Minibinder design against a Rubisco LSMT substrate-binding domain

The target was the Rubisco LSMT substrate-binding domain-containing protein from Mesangiospermae.

Target sequence: MKLELLSRHCTPTITDDMGFTSAENSFTLKEVRSAHGKGRGIPQSCRAYARVLCSKSPQEINDFAKEAAENDGRLARGPLRDTCREIEAHQFLLLRITELIYFYDASLKMSLDTVNKNASRHQMAYNVLRGELRVLKSAAAWLETYCKKLLNAS

Starting binder sequence: MTLKELLAAYKRVKIEYIASGGKNREELVKKFKELLEKIFEYFDNSPESDEELKKIIEDFRDIKIILR

The two are predicted to dock like this:
């Protein structure tokens, strides 16, 4: 339903300008280098797309499309006025990141049993994957804090 | 399998897991573990230098999420 609504009301040009690819809807998380980073490495276009995905009606999609058309095809990057929808969008992101955290945790459990014995090169590859897990956990923590702040303010 | 092929397969399984929305979770985790084991074995047995291996694995670092 949501993708179908998007295809009816958002052109490929609007989607491209918003930083999405219509084929993948994928976004790259980045390593946070500052404690004050906005979204802890979550792209602003990713948050904007999550807001669109939490739309409940064709009218809401049309409103996003009108705003984007007035802004060179770019979605507004600010928080939604509807706090419940803003929370819902970020809880959706948190769910996706939490599933990926589970995947890394479950997958790396075996490597802990193997690596700690004698292999320095094992440790190099393992440490890269631990670094990716750390980025995911940082983003999840930010999302949890942001949602809590919104709940406390509503 | 070459290291490039192993790393490409590793990325594909990760993307498949994300796209699955939680379906086949245990199967995909098992598949990913098997690829990691092969990658670790490659690293332990590689004639390449530590510096070359560090460069290769850092180039393959990538974290994506999919919104569906």
């Amino acid at each position: 339903m949501k993708l179908e609504l998007l295809s009816r009301h958002c052109t490929p040009t609007i989607t491209d300008d918003m930083g999405f690819t219509s084929a993948e809807n994928s976004f790259t998380l980045k390593e946070v280098r500052s404690a004050h980073g906005k979204g802890r490495g979550i792209p602003q276009s990713c948050r904007a797309y999550a807001r669109v995905l939490c739309s409940k009606s064709p009218q809401e999609i049309n409103d996003f499309a009108k705003e984007a058309a007035e802004n060179d095809g770019r979605l507004a990057r600010g928080p939604l006025r509807d706090t419940c929808r803003e929370i819902e969008a970020h809880q959706f992101l948190l769910l996706r990141i939490t599933e990926l955290i589970y995947f890394y945790d479950a997958s790396l459990k075996m490597s802990l049993d193997t690596v700690n014995k004698n292999a320095s090169r094992h440790q190099m590859a393992y440490n890269v994957l631990r670094g990716e897990l750390r980025v995911l956990k940082s983003a999840a923590a930010w999302l949890e804090t942001y949602c809590k702040k919104l709940l406390n303010a509503s | 399998m070459t290291l490039k092929e192993l790393l490409a397969a590793y990325k594909r399984v990760k993307i498949e897991y994300i796209a699955s929305g939680g379906k086949n979770r245990e199967e995909l985790v098992k598949k990913f573990k098997e690829l990691l084991e092969k990658i670790f074995e490659y690293f332990d047995n590689s004639p390449e230098s530590d510096e070359e291996l560090k460069k290769i694995i850092e180039d393959f670092r990538d974290i994506k999420i999919i919104l569906r």

All structures and effects on binding described here are computed predictions, and none was measured.

Round 1. Y17M+L36Y+K54R was predicted to weaken binding. In the starting binder, Y17 on helix 1 hydrogen-bonded to target E99 and lay against L100 and F103. L36 on helix 2 met target L129, and K54 on helix 3 met target M124. Methionine gave up the ring and hydroxyl, while tyrosine added bulk, but the variant could not be placed reliably enough to blame either. The starting design remained the current lead.

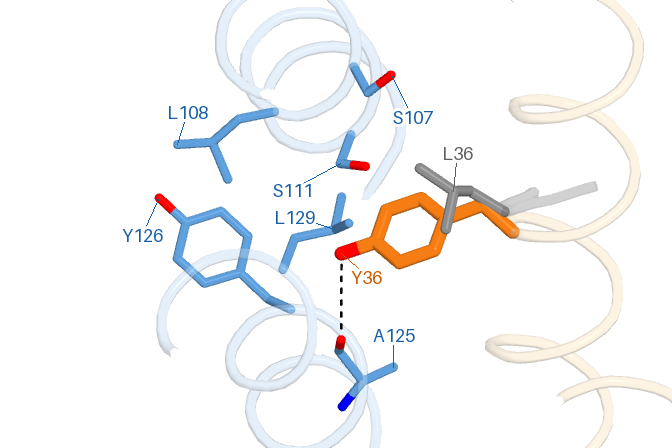
Binder swap L36Y near target S107, Y126 and L129, with the old side chain gray, the new one orange and target residues blue. These views use one predicted model apiece and draw its polar contacts as dashes; the text goes by what most predictions agree on, which may be fewer bonds.

Round 2. Y17L+D44Y was expected to reduce affinity sharply and was dropped. Leucine could not reproduce the hydrogen bonding of binder Y17 to target E99, and tyrosine replaced the small helix 2 carboxylate that had bonded to target H122. Either loss may have mattered, though the new binding geometry was uncertain.

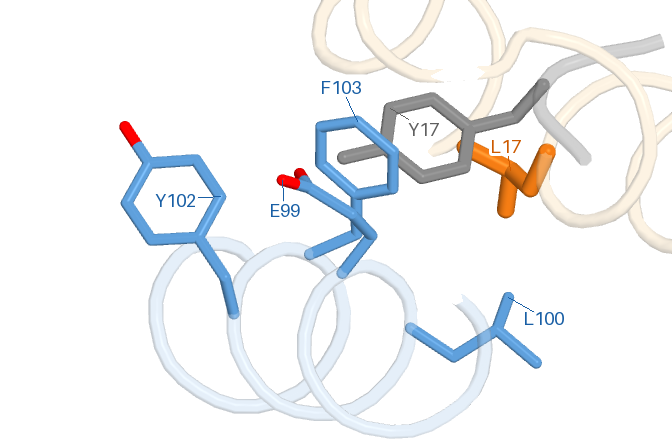
Binder swap Y17L beside target E99, L100, Y102 and F103.

Round 3. L36W+L67W was predicted to be damaging, leaving the lead in place. Binder L67, just past the C-terminal strand, had nestled among target F27, Y49, A50, L53, F92 and L93, its backbone paired with N25. Tryptophan may have been too large for this hydrophobic pocket or for the site beside target L129. No dependable model of the complex emerged to settle which.

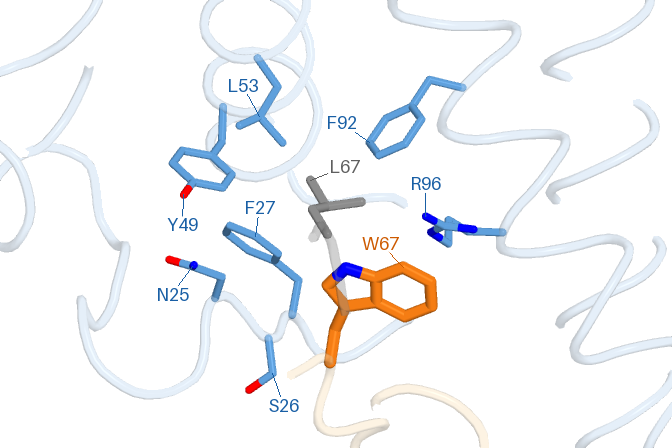
Binder swap L67W, overlaid on the earlier design's pose, near target F27, Y49, L53 and F92.

Round 4. With L36F+E37R+D62A, predicted binding was reduced, and the swaps were discarded. Binder E37 had only grazed target M110, and loop residue D62 had bonded to target E132 through its backbone. The variant's placement was unclear. Every aromatic tried at binder position 36 had now accompanied a setback, suggesting limited room near target L129, though other swaps were always present.

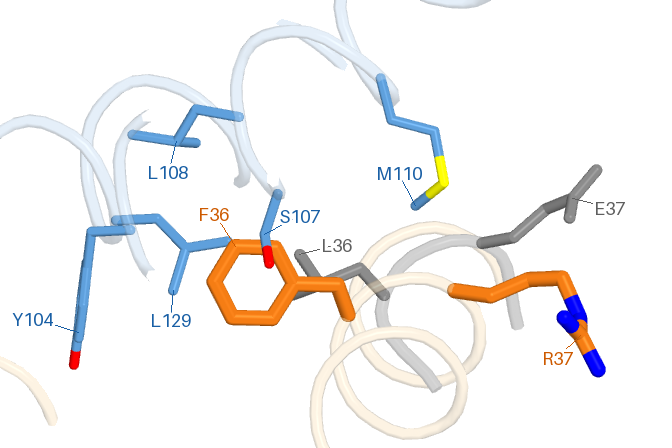
Binder swaps L36F+E37R near target S107, L108, M110 and L129.

Round 5. G22R+D62L+L67N was predicted to be very harmful and was not kept. Binder G22 had sat in a loop at the fringe of target E99, and replacing it may have strained the turn. Asparagine at binder position 67 offered a polar amide to the greasy pocket around target F27 and Y49, another plausible cost. Without a reliable docked structure, both explanations stayed tentative.

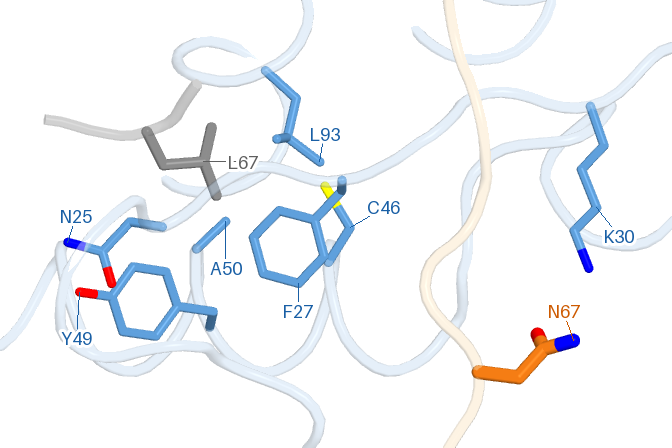
Binder swap L67N, overlaid on the earlier design's pose, near target F27, C46, Y49 and L93.

Round 6. I63V+K64R was predicted to strengthen binding and became the current lead. On the binder's strand, V63 kept the backbone pairing with target L29 and the contacts with L29, E132, V135 and L136. R64 lay along target F27 and T28, which lysine had only brushed. Its broad guanidinium group may have covered the target strand better, although the smaller valine could also have contributed. Binder K54 lost contact with target M124, as did binder L67 with target L53.

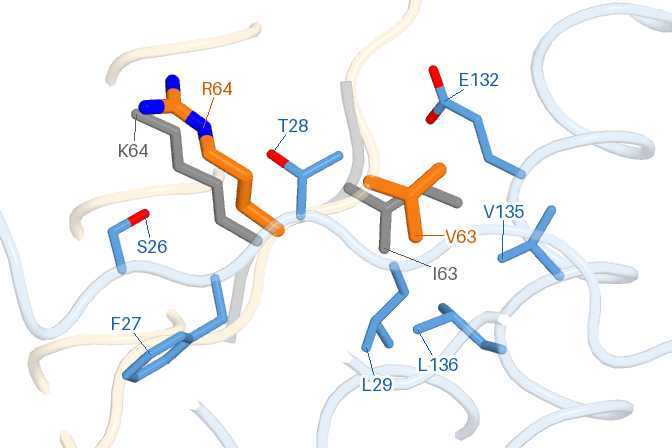
Binder swaps I63V+K64R against target F27, T28, L29, E132, V135 and L136.

Round 7. Predicted binding was greatly reduced by F43Y+S46I, so the lead stood. Binder F43, at the end of helix 2, had rested against target R121, M124 and A125, and the backbone of S46 had bonded to R121. An added hydroxyl or a branched loop residue might have disturbed this corner, but the variant had no trustworthy bound arrangement to examine.

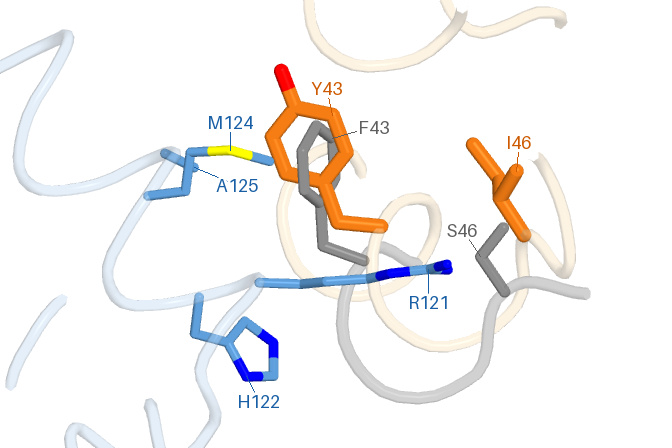
Binder swaps F43Y+S46I around target R121, H122, M124 and A125.

Round 8. Y17F+K33H+R68N was expected to enhance affinity, and all three swaps were carried forward. Binder F17 lost the hydrogen bond to the backbone of target E99 but contacted E99, Y102 and F103, suggesting that the ring mattered more than the hydroxyl. H33 on helix 2 kept its contact with target M110 and added a hydrogen bond to S111. The terminal N68 stayed peripheral. The gain could not be assigned to one swap, and it came despite a lost salt bridge between binder R25 and target E99.

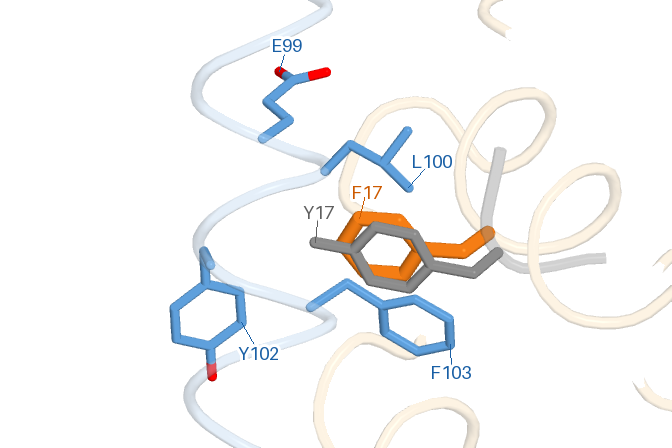
Binder swap Y17F beside target E99, L100, Y102 and F103.

Round 9. I57L+I65L was predicted to be harmful and was set aside. On binder helix 3, L57 met the same target residues as isoleucine had: M124, A125 and V128. On the strand, L65 stayed paired with target F27 and against L29 and I97, but traded C46 for R96. Binder K14 and V29 lost contact with target F103 and Y102, respectively. These modest shifts did not clearly explain the decline.

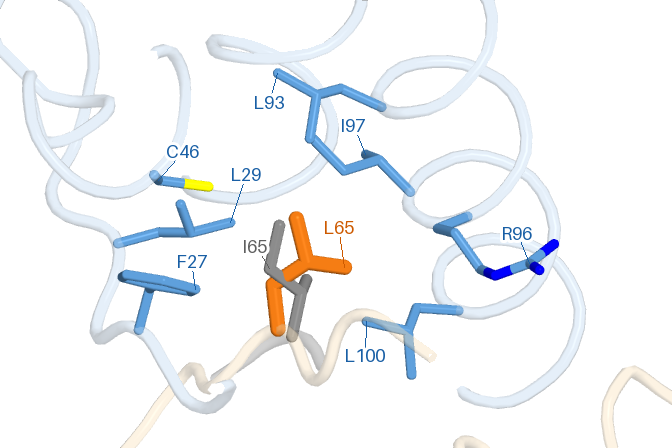
Binder swap I65L among target F27, L29, C46, R96 and I97.

Round 10. F17M+L53M+F60E was predicted to weaken binding severely and was rejected. Binder M17 touched target L100 and F103 but no longer E99 or Y102, and nearby K14 lost its packing against target F103 and Y104. Binder M53 still met target R121, while E60 put a negative charge at the edge of target E132. Both the missing ring and charge repulsion were possible causes.

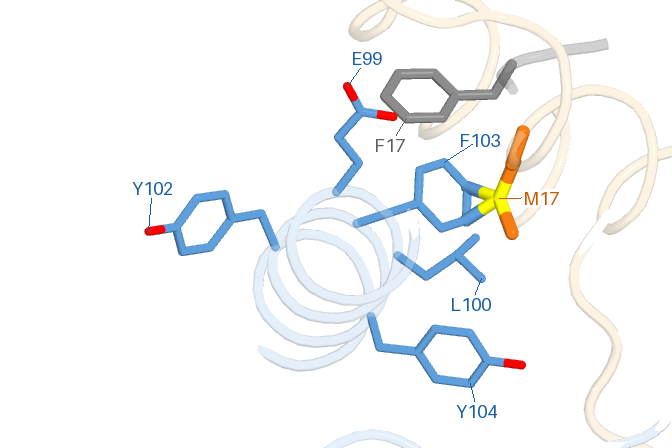
Binder swap F17M near target E99, L100, Y102, F103 and Y104.

Round 11. K54Q+R61K left predicted binding essentially unchanged and was not adopted. Binder Q54 met target M124 as lysine had, so the charge there appeared dispensable. In the loop before the binder's strand, K61 made only glancing contact with target V128 and E132, like the arginine it replaced.

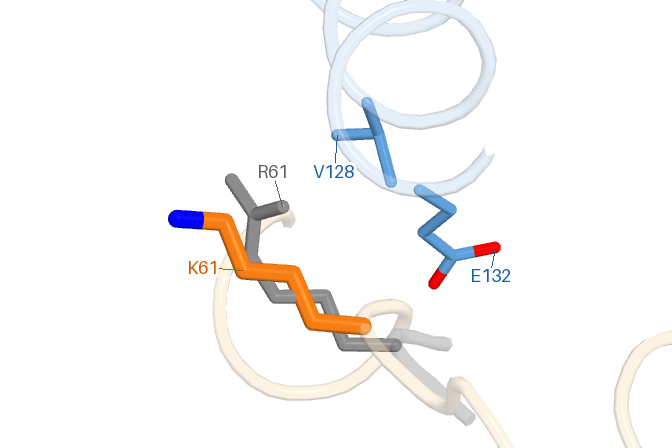
Binder swap R61K near target V128 and E132.

Round 12. K11W+I18W+F40Q was predicted to be tolerated, without displacing the lead. On binder helix 1, W11 found no consistent partner, while W18 reached target R96 as well as L100. On helix 2, Q40 gave up target L129 but hydrogen-bonded to the backbone of H122, M124 and A125. These additions may have been offset by losses such as the contact between binder Y10 and target L129.

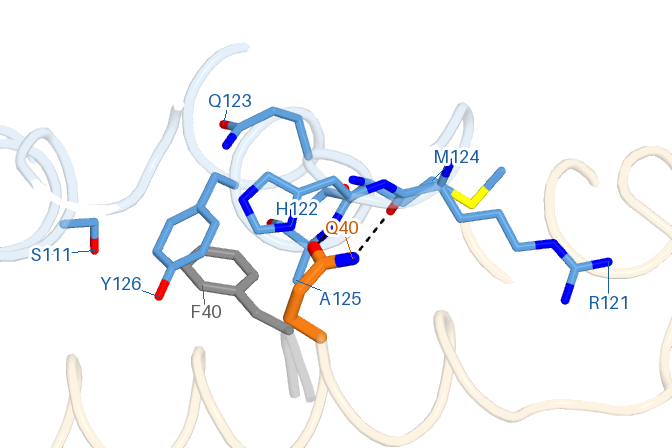
Binder swap F40Q beside target H122, Q123, M124, A125 and Y126.

Round 13. K14A+K54Q was expected to reduce affinity and was dropped. On binder helix 1, K14 had formed a hydrogen bond to target Y104 and a salt bridge to E132, whereas alanine retained only contact with F103. Binder K11 took over the salt bridge, but Q54 scarcely reached target M124. Since K54Q had appeared harmless in round 11, trimming K14 was the likelier cost in this setting.

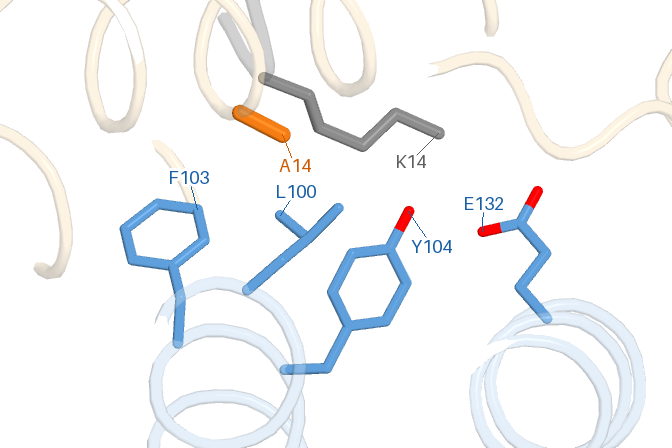
Binder swap K14A near target L100, F103, Y104 and E132.

Round 14. F43R+I57M+N68G was predicted to be highly damaging, and the lead was retained. Binder F43 and I57 had covered the target helix at R121, M124, A125 and V128, while N68 had contributed little. Arginine at binder position 43 could have repelled target R121, and methionine was a more flexible substitute for I57. The modelled complex was too uncertain to confirm either idea.

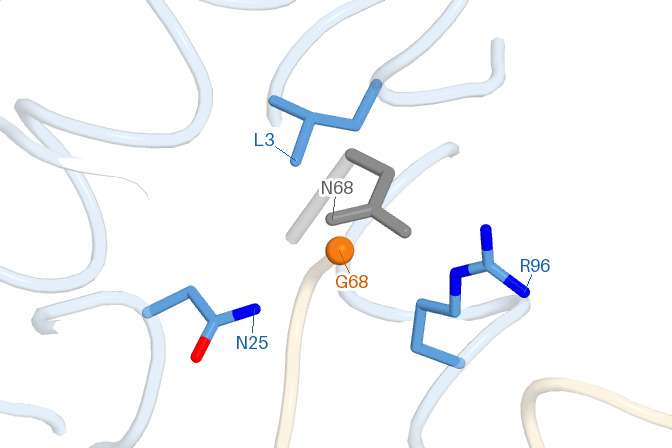
Binder swap N68G near target L3, N25 and R96.

Round 15. Predicted binding was improved by K14A+I18Q+F40I, which became the current lead. Binder A14 made only faint contacts, and K11 again supplied the salt bridge to target E132. Q18 still met target L100, and I40 kept target H122, A125 and Y126 while giving up L129. Binder L28 gained contact with target F103, and the backbone of binder F43 bonded to target R121. Smaller side chains may have let the helices settle differently. Given round 13, the effect of K14A seemed to depend on its companions.

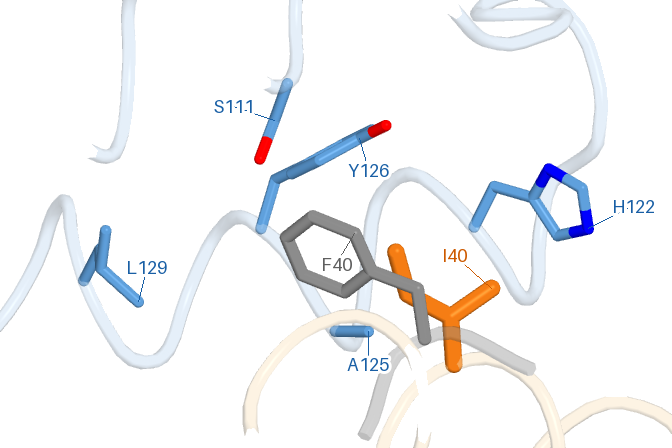
Binder swap F40I near target H122, A125, Y126 and L129.

Round 16. R61I+I65L was predicted to be harmless but brought no clear gain, so it was not kept. Binder R61 had formed a salt bridge with target E31 while lying near the like-charged R33 and R134. Isoleucine removed both attraction and repulsion, and rested against target G131 and E132. Binder L65 added contact with target I97, but binder D62 came close to the like-charged target E132. The effects may have cancelled.

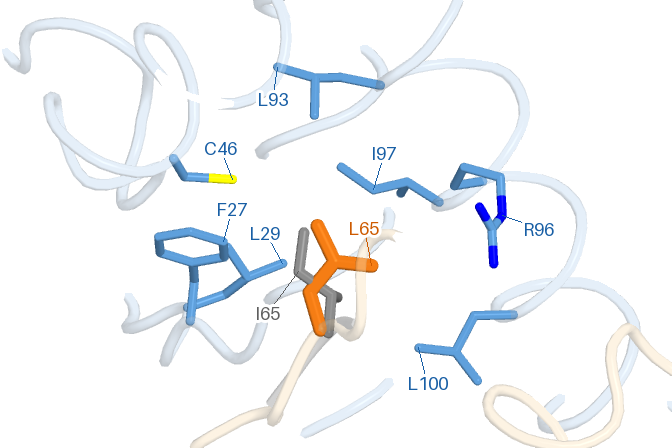
Binder swap I65L beside target F27, L29, I97 and L100.

Round 17. F32H+I65L was predicted to be advantageous and took over as the current lead. On binder helix 2, H32 preserved the ring contacts with target F103, Y104 and S107 and added a hydrogen bond to S107. Binder L65 again reached target I97, and binder A14 and V29 gained contact with target Y104 and S107, respectively. I65L had brought no gain with other partners, so histidine was the likelier contributor, although it was never tested alone.

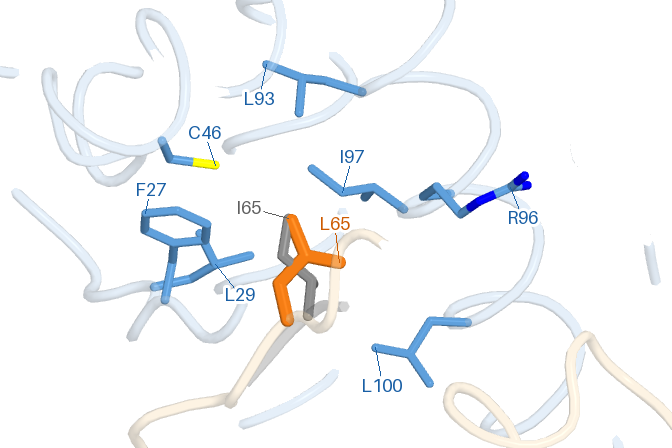
Binder swap I65L with target F27, L29, L93 and I97.

Round 18. F43Y+D62L+R64L was predicted to weaken binding and was discarded. Binder Y43 kept target M124 and A125 but lost both its side-chain contact and its backbone hydrogen bond with R121. Binder L53 and K54 also lost target M124. L62 met target T28 and K30 as aspartate had, while L64 largely let go of target S26. Loosening around either the target helix or its strand could have accounted for the decline.

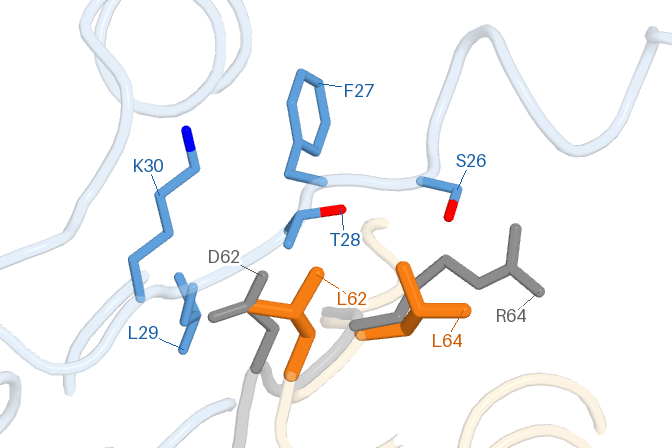
Binder swaps D62L+R64L along target S26, F27, T28, L29 and K30.

The best design overall came from round 17 and carried K14A+Y17F+I18Q+F32H+K33H+F40I+I63V+K64R+I65L+R68N. Its predicted binding was greatly improved over the start, and its interface was modelled with confidence.

Final binder sequence: MTLKELLAAYKRVAIEFQASGGKNREELVKKHHELLEKIIEYFDNSPESDEELKKIIEDFRDVRLILN

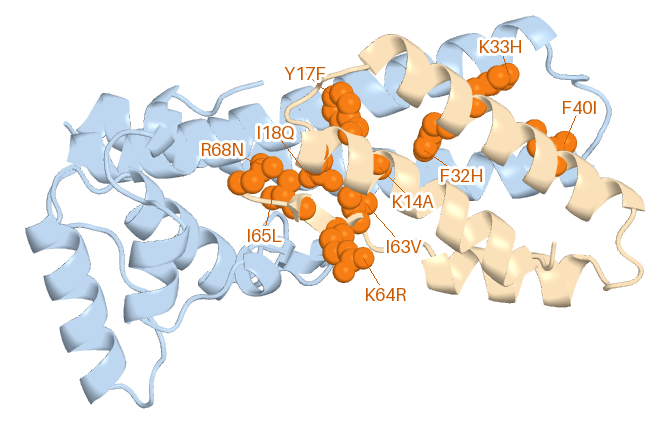
The final complex, with the target pale blue, the binder pale orange and side chains that differ from the start shown as orange spheres.

The predictions favored a binder that covers the target's helices and pairs with its exposed strand, although the preference at each position was inferred from grouped swaps. Along the strand, binder V63, L65 and L67 made backbone hydrogen bonds to target L29, F27 and N25. These positions suited aliphatic side chains, with leucine at 67 filling the pocket of target F27, Y49, F92 and L93. Arginine suited position 64.

Against the target helix bearing F103, the predictions favored an aromatic ring at binder position 17 and histidines at 32 and 33, where a ring could also offer a hydrogen bond to a target serine. Target E132 was served by the hydroxyl of binder Y10 and a nearby lysine, finally K11. Along target R121 to V128, the favored binder had aliphatic residues at 36, 40, 53 and 57 and phenylalanine at 43. Binder D44 bonded to target H122, while D50 and the adjacent loop backbone held target R121.

The binder substitutions to avoid, as far as the predictions go, were methionine or leucine at 17, aromatics at 36, tyrosine or arginine at 43, and tryptophan or asparagine at 67. Positions 18, 40 and 61 appeared more forgiving.